# Fitting a nanobody to a charged patch on an ASCH domain

Charged side chains are comfortable in water, so a binder that covers them has to replace the hydrogen bonds it takes away. That was the problem posed by this ASCH domain-containing protein from Methanoregula sp., whose site mixed acids and bases with exposed backbone and a few hydrophobic residues. All structures and binding effects here were computed, so they are plausible estimates and not measurements.

Target: MAPGGGVMLLFKPYHVWPIWMKEKTETRRLWKRQRAILGSRHQAQTKMYSNEYFAKLDIIEIYQQPLGAMTEQDAKAEGGYTLAQYRHVLEEINGTPWDDKQVVFVVRFEKVPFDHYGTVQQPWLTKEGLQLQNLYLNHLDAVRGACSA

Starting nanobody: QVQLVESGGGLVQAGDSLRLSCAASGRTFSDYRFGWFRQALGKEREFVAVISYSGGVKYYTDSVKGRFTISRDNAKNTVYLQMNSLKPEDTAVYYCARDDPNAFGRYDQLSKYAYWGQGTQVTVSS

Backbone model:
């Protein structure tokens, strides 16, 4: 990690596309201590211990919320989910059952536009970017199937 | 290259209002955060306000909260600073700045901004 620089935020690969498309604008974290800095720009990465990032995110709000206080709009902001779908996704990510009383950090962010940095200004049009779209869509299909069964 | 041109400064009395404008050149105005900074004689340049891409998120230094309002008009490529209830302590050269998307760190650091205007003088007499 670079000293004095931005804190990286780790995401599942299937969350890259919705972050790029601004469908995912917040993330809920089971941190013991706040790890994001309000008003700072952070790297968004899918791999720990890597210099590769897929986006830069400006942190615009941080607060704590019990999971039971989430709304449908909150779930949509997490990546285009319904509440029922997001509950399933979060249980998969954390490996623990949903608990309405569990307090999480909510980190809200704005994606920095790609044409401001890097040599690839529209990464979603590349072969690699379209593979990430498929990953997200397949993830959504799987979540929808799990919640309908 | 982007150019930033501030206007609207002047000499006013304490309690008066002023509106500063920052005209930005270029086609991608709506893709950047913009900030206002100020520099009083003999002091370091300091953060005043910043506005997000959409205009929905705004931050201010404590000494101007409730008195100053930053806004933007993406159709006119212009950022504004409405300054109400002006005090002699607000006397400074005011600079408009455009965020550097490649820089990490907090919005209130000078290093976060890649382009700067020439500044406009605001003088508040008591």
């Amino acid at each position: 990690m670079a000293p004095g620089g931005g804190v990286m935020l780790l995401f599942k690969p299937y969350h890259v596309w919705p972050i790029w498309m601004k469908e995912k604008t917040e993330t809920r974290r089971l941190w013991k201590r706040q790890r994001a800095i309000l008003g700072s720009r952070h790297q968004a990465q899918t791999k720990m211990y890597s210099n590769e990032y897929f986006a830069k995110l400006d942190i615009i709000e941080i607060y704590q919320q019990p999971l039971g206080a989430m709304t449908e709009q909150d779930a949509k902001a997490e990546g285009g989910y319904t509440l029922a779908q997001y509950r399933h996704v979060l249980e998969e990510i954390n490996g623990t059952p949903w608990d309405d009383k569990q307090v999480v950090f909510v980190v809200r962010f704005e994606k920095v536009p790609f044409d401001h940095y890097g040599t690839v200004q529209q990464p979603w049009l590349t072969k690699e970017g379209l593979q990430l779209q498929n990953l997200y869509l397949n993830h959504l299909d799987a979540v929808r199937g799990a919640c309908s069964a | 290259q982007v150019q930033l041109v501030e206007s609207g400064g002047g000499l006013v009395q304490a309690g008066d209002s002023l509106r500063l404008s920052c005209a930005a050149s270029g086609r991608t105005f709506s893709d950047y955060r913009f900030g206002w900074f100020r520099q009083a004689l003999g002091k370091e340049r300091e953060f005043v306000a910043v506005i997000s891409y959409s205009g929905g998120v705004k931050y201010y230094t404590d000494s101007v909260k409730g008195r100053f309002t930053i806004s933007r008009d993406n159709a006119k490529n212009t950022v504004y600073l409405q300054m109400n209830s002006l005090k002699p302590e607000d006397t400074a050269v005011y600079y408009c700045a455009r965020d550097d998307p490649n820089a990490f760190g907090r919005y209130d650091q000078l290093s976060k901004y890649a382009y700067w205007g020439q500044g406009t003088q605001v003088t508040v007499s008591s």

Residues are numbered sequentially along each chain, not by an antibody scheme. Each design changed the binder and was compared with the parent, the best design up to that point.

## 1. Positions 52 and 103

The first mutant had asparagine in place of Ser52 and serine in place of Ala103; predicted binding was enhanced. In CDR2, Ser52 had only grazed target Glu110, whereas asparagine lay against it and formed a hydrogen bond. In CDR3, Ser103 gained a backbone hydrogen bond to target Arg41. Either could have helped, and both were carried forward.

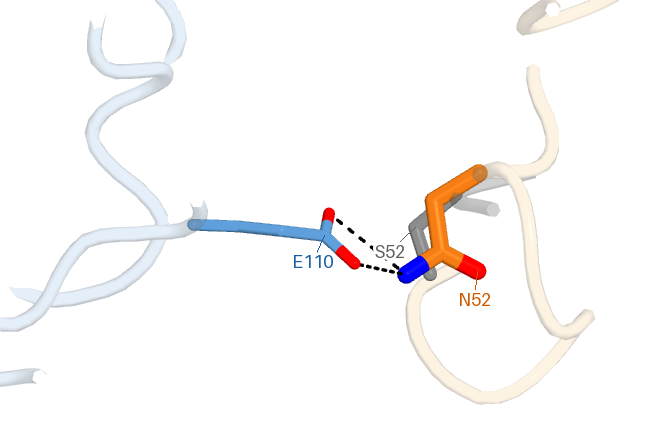
Asparagine in place of Ser52 near Glu110, with the old side chain gray, the new one orange and the target blue. These views use one predicted model apiece and draw its polar contacts as dashes; some don't hold up in repeat predictions, and the text doesn't count them.

## 2. Positions 53 and 105

This design put isoleucine in place of Tyr53 and leucine in place of Gly105. Verdict: a large predicted loss, with no reliable binding pose. Tyr53 had hydrogen-bonded to target Arg41 and Asp58, which isoleucine's side chain cannot do. Gly105 had paired backbone to backbone with that arginine, where leucine may not fit.

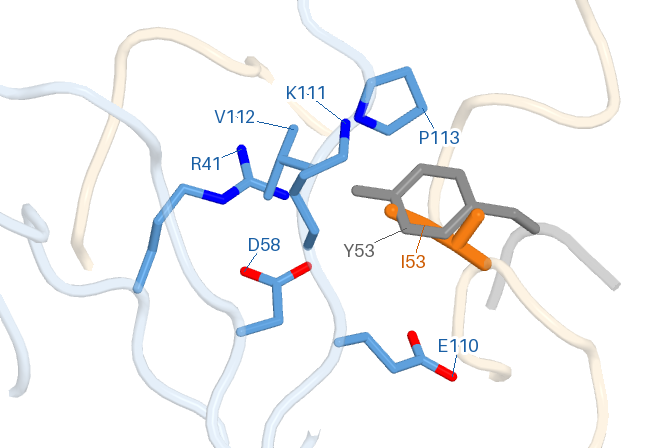
Isoleucine in place of Tyr53, with target Arg41, Asp58 and Glu110 through Pro113.

## 3. Positions 104 and 106

If tested, lysine in place of Phe104 with methionine in place of Arg106 should fall far behind the parent. No convincing complex emerged. Phe104 had rested on target Arg41, His42, Gln43 and Lys56, a basic neighborhood likely to repel lysine. Methionine, meanwhile, could not reproduce Arg106's hydrogen bond to the backbone of target Leu38.

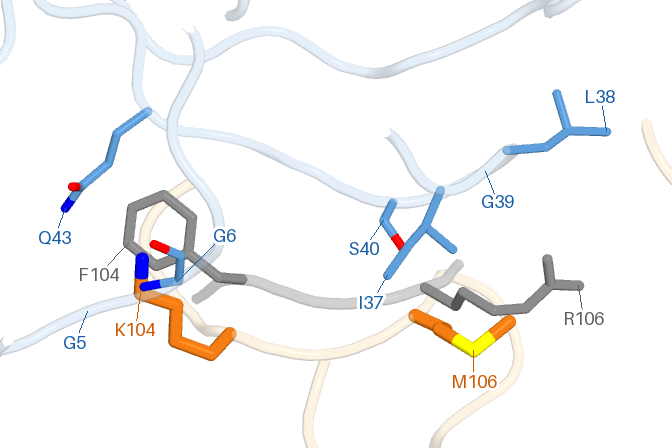
Lysine at 104 and methionine at 106, overlaid on the parent's pose near target Ile37 through Ser40 and Gln43.

## 4. Positions 52 and 112

Relative to the parent, serine in place of Asn52 with glutamate in place of Lys112 left the modelled interaction about as strong. Serine also hydrogen-bonded to target Glu110, as did binder Ser54. Lys112's positive charge near target Arg41 disappeared, but glutamate found no lasting partner. Neither change was kept.

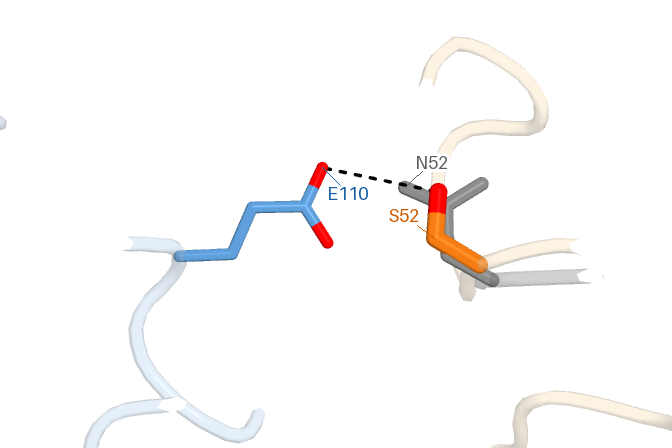
Serine in place of Asn52, beside target Glu110.

## 5. Position 31

Introduced into CDR1, tryptophan in place of Asp31 severely compromised predicted affinity. Aspartate had sat against target Pro113. An indole can stack well on proline, but this design had no trustworthy pose, perhaps because the ring was too bulky.

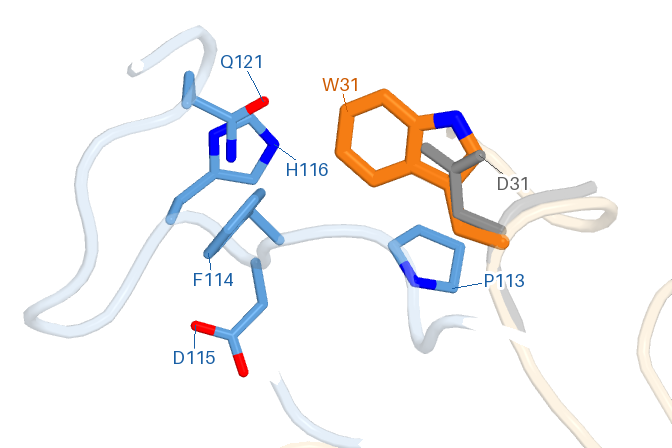
Tryptophan in place of Asp31, with target Pro113 through His116 and Gln121.

## 6. Positions 102 and 103

With lysine in place of Asn102 and aspartate in place of Ser103, predicted binding was greatly diminished. The parent's residues had hydrogen-bonded to target Lys56 and Arg41, respectively, while the mutant could not be placed with confidence. Lysine facing lysine was a plausible cause, although the aspartate may have contributed.

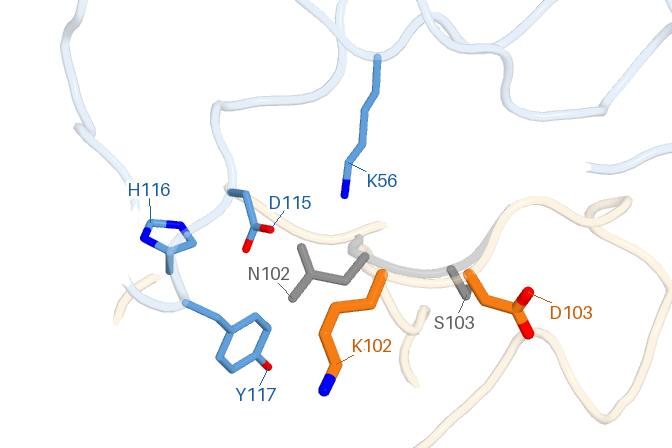
Lysine at 102 and aspartate at 103, with target Lys56 and Asp115 through Tyr117.

## 7. Position 104

Here the change was leucine in place of Phe104. Verdict: a predicted gain, making this the new parent. Leucine stayed against target Arg41, Gln43 and Lys56 but gave up His42. The contacts alone did not explain the gain; a smaller hydrophobic group may have nestled better among those long side chains.

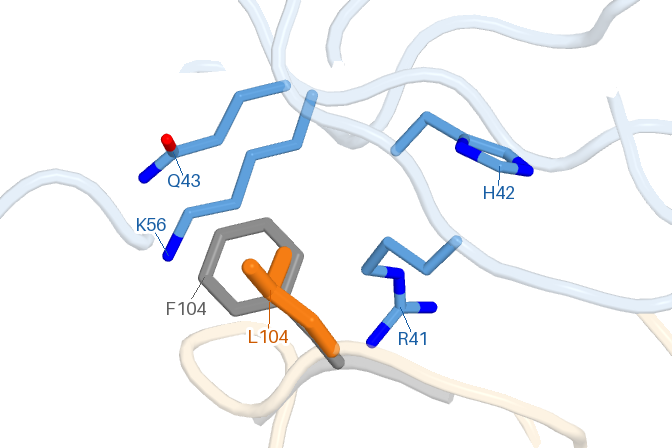
Leucine in place of Phe104, with target Arg41, His42, Gln43 and Lys56.

## 8. Positions 33 and 59

Lysine in place of Arg33, together with leucine in place of Tyr59, would be expected to trail the parent. Lysine kept the salt bridge to target Asp58 and added one to Glu110, while leucine lost tyrosine's light contact with target Ile59 and Ile60. Binder Asp31, Tyr53 and Arg106 also lost contacts, which may have outweighed the added ion pair.

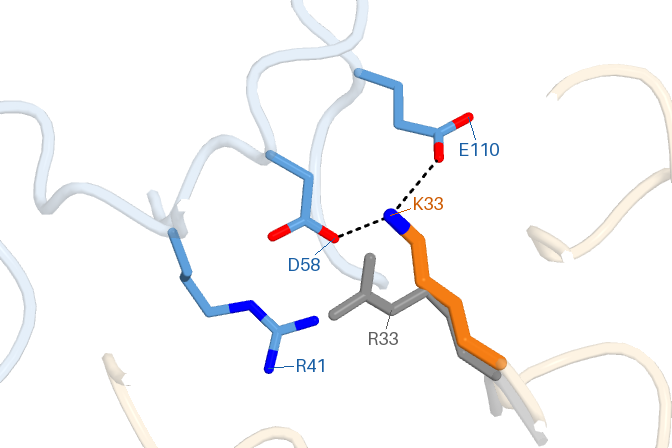
Lysine in place of Arg33, with target Arg41, Asp58 and Glu110.

## 9. Position 28

Compared with the parent, asparagine in place of Thr28 made the computed interaction neither stronger nor weaker. Threonine had no persistent contact and asparagine merely brushed target His116, suggesting a peripheral position. Threonine stayed.

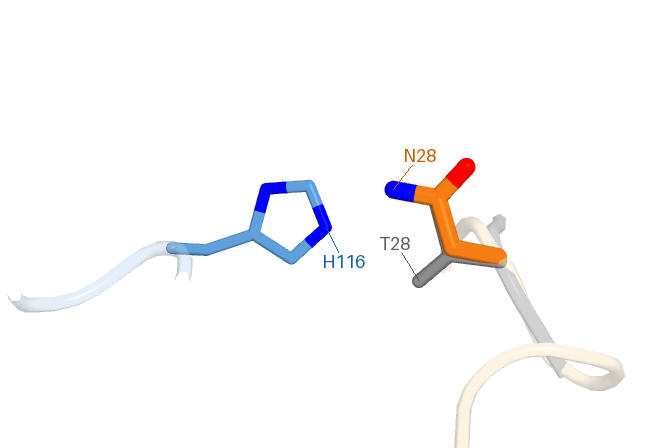
Asparagine in place of Thr28, near target His116.

## 10. Positions 53 and 105

Aspartate in place of Tyr53, introduced with leucine in place of Gly105, sharply lowered predicted affinity and left the pose uncertain. Tyrosine had bonded to target Arg41 and covered Glu110 and Pro113; aspartate would bring negative charge near that glutamate. Because the leucine was also present, the causes could not be separated.

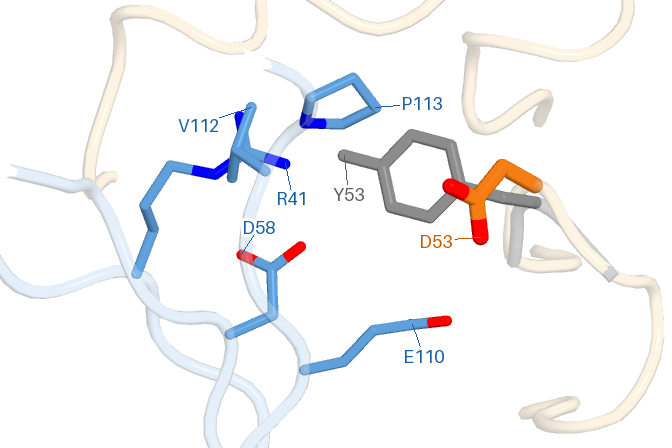
Aspartate in place of Tyr53, overlaid on the parent's pose near target Arg41, Asp58, Glu110 and Pro113.

## 11. Positions 104 and 106

This mutant carried arginine in place of Leu104 and tyrosine in place of Arg106; modelled binding was much diminished, with no dependable pose. As in design 3, a cation was placed where it would face target Arg41 and Lys56. Arg106's contacts with target Ile37, Leu38 and Ser40 were also at stake, so either change could have been responsible.

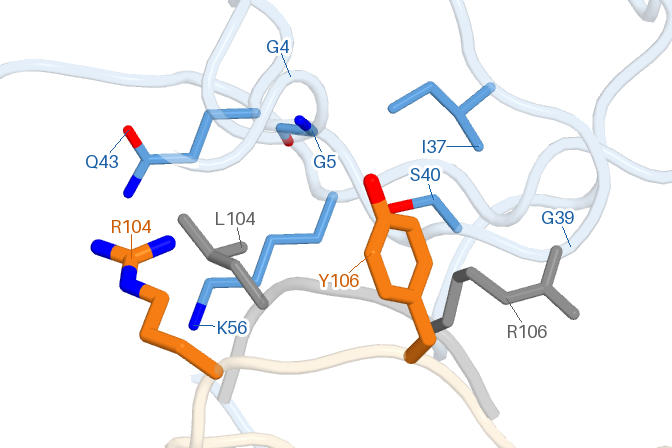
Arginine at 104 and tyrosine at 106, overlaid on the parent's pose near target Ile37, Ser40, Gln43 and Lys56.

## 12. Position 102

Next came aspartate in place of Asn102. Verdict: neutral in prediction, so asparagine remained. Its hydrogen bonding to target Lys56 gave way to a salt bridge, whose attraction may have been offset by the cost of stripping water from a carboxylate.

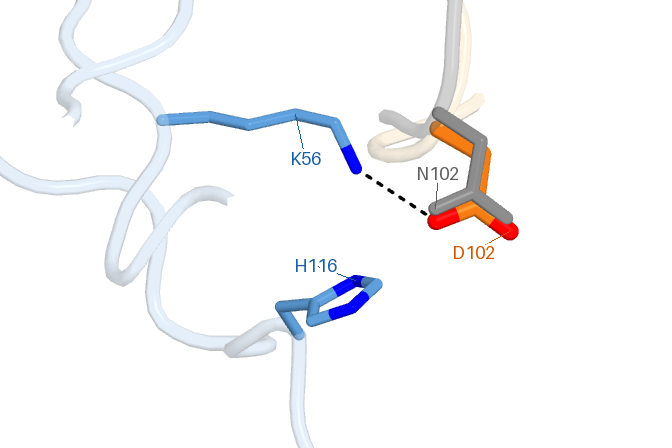
Aspartate in place of Asn102, with target Lys56 and His116.

## 13. Position 105

If tested, threonine in place of Gly105 should finish far behind the parent. The backbone hydrogen bond to target Arg41 vanished, leaving faint contact with target Gly39 through Arg41. Binder Arg106 also left target Ile37, and new contacts from Asn52 and Tyr59 did not compensate. The close backbone approach probably required glycine, which could also account for designs 2 and 10.

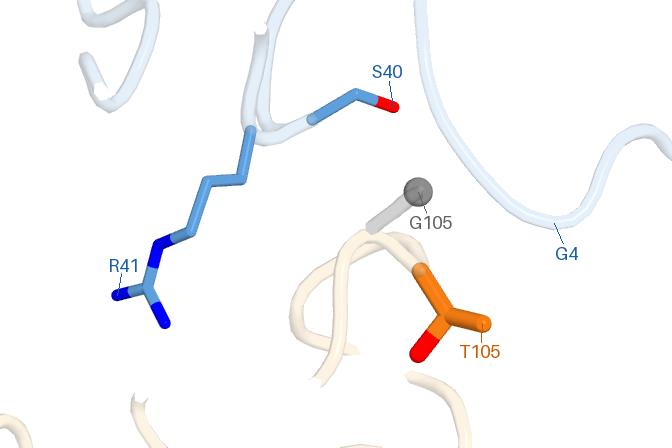
Threonine in place of Gly105, with target Gly4, Ser40 and Arg41.

## 14. Position 101

Relative to the parent, valine in place of Pro101 weakened the predicted interaction. The backbone hydrogen bond to target Arg41 was exchanged for one to Lys56, and valine leaned on target Val112. Proline's ring may have held CDR3 in a better shape for binding.

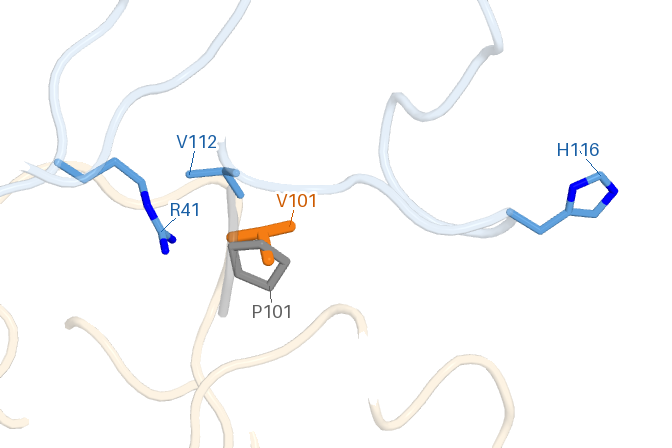
Valine in place of Pro101, with target Arg41, Val112 and His116.

## 15. Positions 32 and 102

Introduced together, proline in place of Tyr32 and glycine in place of Asn102 greatly reduced expected affinity, and no credible pose was found. Tyr32 had only skimmed target His116, but proline could have distorted CDR1. Glycine removed the side chain that bonded to target Lys56.

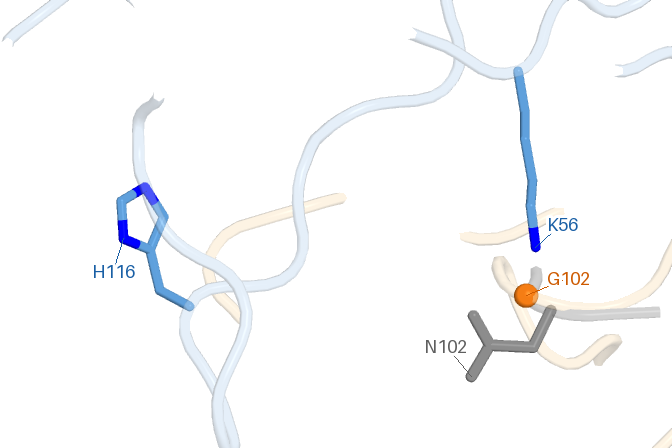
Glycine in place of Asn102, with target Lys56 and His116.

## 16. Position 56

In the mutant with arginine in place of Gly56, predicted binding was enhanced. Glycine had made no steady contact, and arginine only just reached target Glu110. Binder Tyr53 let go of target Arg41 but settled against Asp58 and Lys111 and bonded to the Glu110 backbone. This rearrangement, or attraction to the glutamate, may explain the gain. The design became the parent.

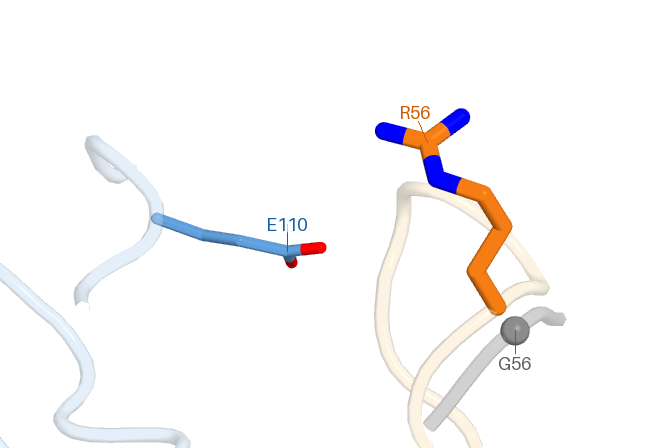
Arginine in place of Gly56, near target Glu110.

## 17. Positions 53 and 54

This design had serine in place of Tyr53 and threonine in place of Ser54. Verdict: a large predicted loss. Serine retained none of tyrosine's contacts with target Asp58 and Glu110 through Pro113, apparently being too short. Threonine dropped Ser54's hydrogen bond to that glutamate, and binder Asn102 lost one to target Lys56.

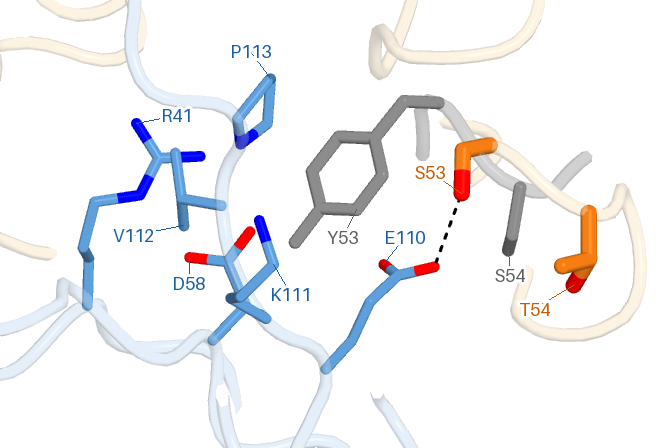
Serine at 53 and threonine at 54, with target Arg41, Asp58 and Glu110 through Pro113.

## 18. Position 33

Glutamate in place of Arg33 would be expected to come out far behind the parent. Arginine had formed a salt bridge with target Asp58 despite lying near target Arg41. Glutamate reversed this, pairing with Arg41 while facing Asp58, and binder Asp100 lost its backbone bond to Arg41. Since binder Asp99 already paired with that arginine, another acid probably crowded like charges together.

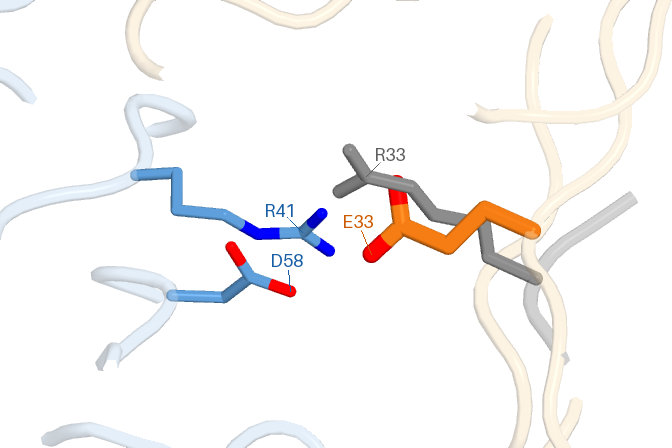
Glutamate in place of Arg33, with target Arg41 and Asp58.

## What this target wants

Design 16 was the best overall, carrying Asn52, Arg56, Ser103 and Leu104. It had a confidently modelled interface and was predicted to bind far better than the starting nanobody.

Final sequence: QVQLVESGGGLVQAGDSLRLSCAASGRTFSDYRFGWFRQALGKEREFVAVINYSGRVKYYTDSVKGRFTISRDNAKNTVYLQMNSLKPEDTAVYYCARDDPNSLGRYDQLSKYAYWGQGTQVTVSS

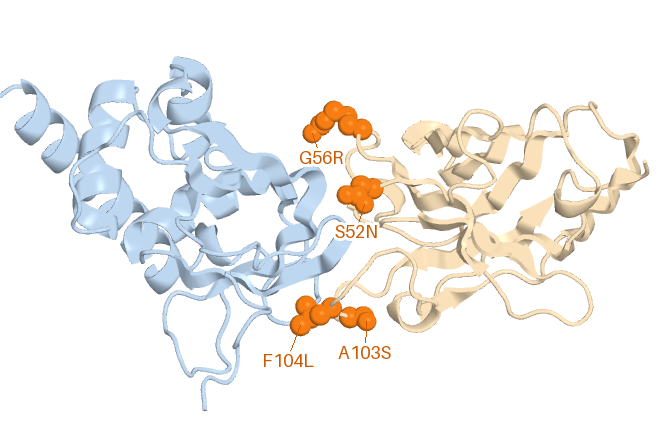
The final complex, with the target pale blue, the binder pale orange and the changed side chains as orange spheres.

The predictions favored a CDR3 that hydrogen-bonded through its backbone to target Gly39, Arg41 and Lys56, with proline at 101 and glycine at 105. Position 102 suited asparagine or aspartate facing that lysine, and 104 suited leucine over phenylalanine. Binder Asp99 paired with target Arg41, and Arg106 reached the backbone of target Leu38.

Across the site, the models favored Arg33 opposite target Asp58, Tyr53 spanning Asp58 and Glu110 through Pro113, small hydrogen-bond donors at 52 and 54, and arginine at 56 near Glu110. Support for Tyr53, Ser54 and Arg106 came from their contacts and from paired changes only.

The predictions argued against a bulky ring at 31, an acid at 33 and a side chain at 105. Less directly, they also discouraged positive charge at 102 or 104, beside the target's own bases.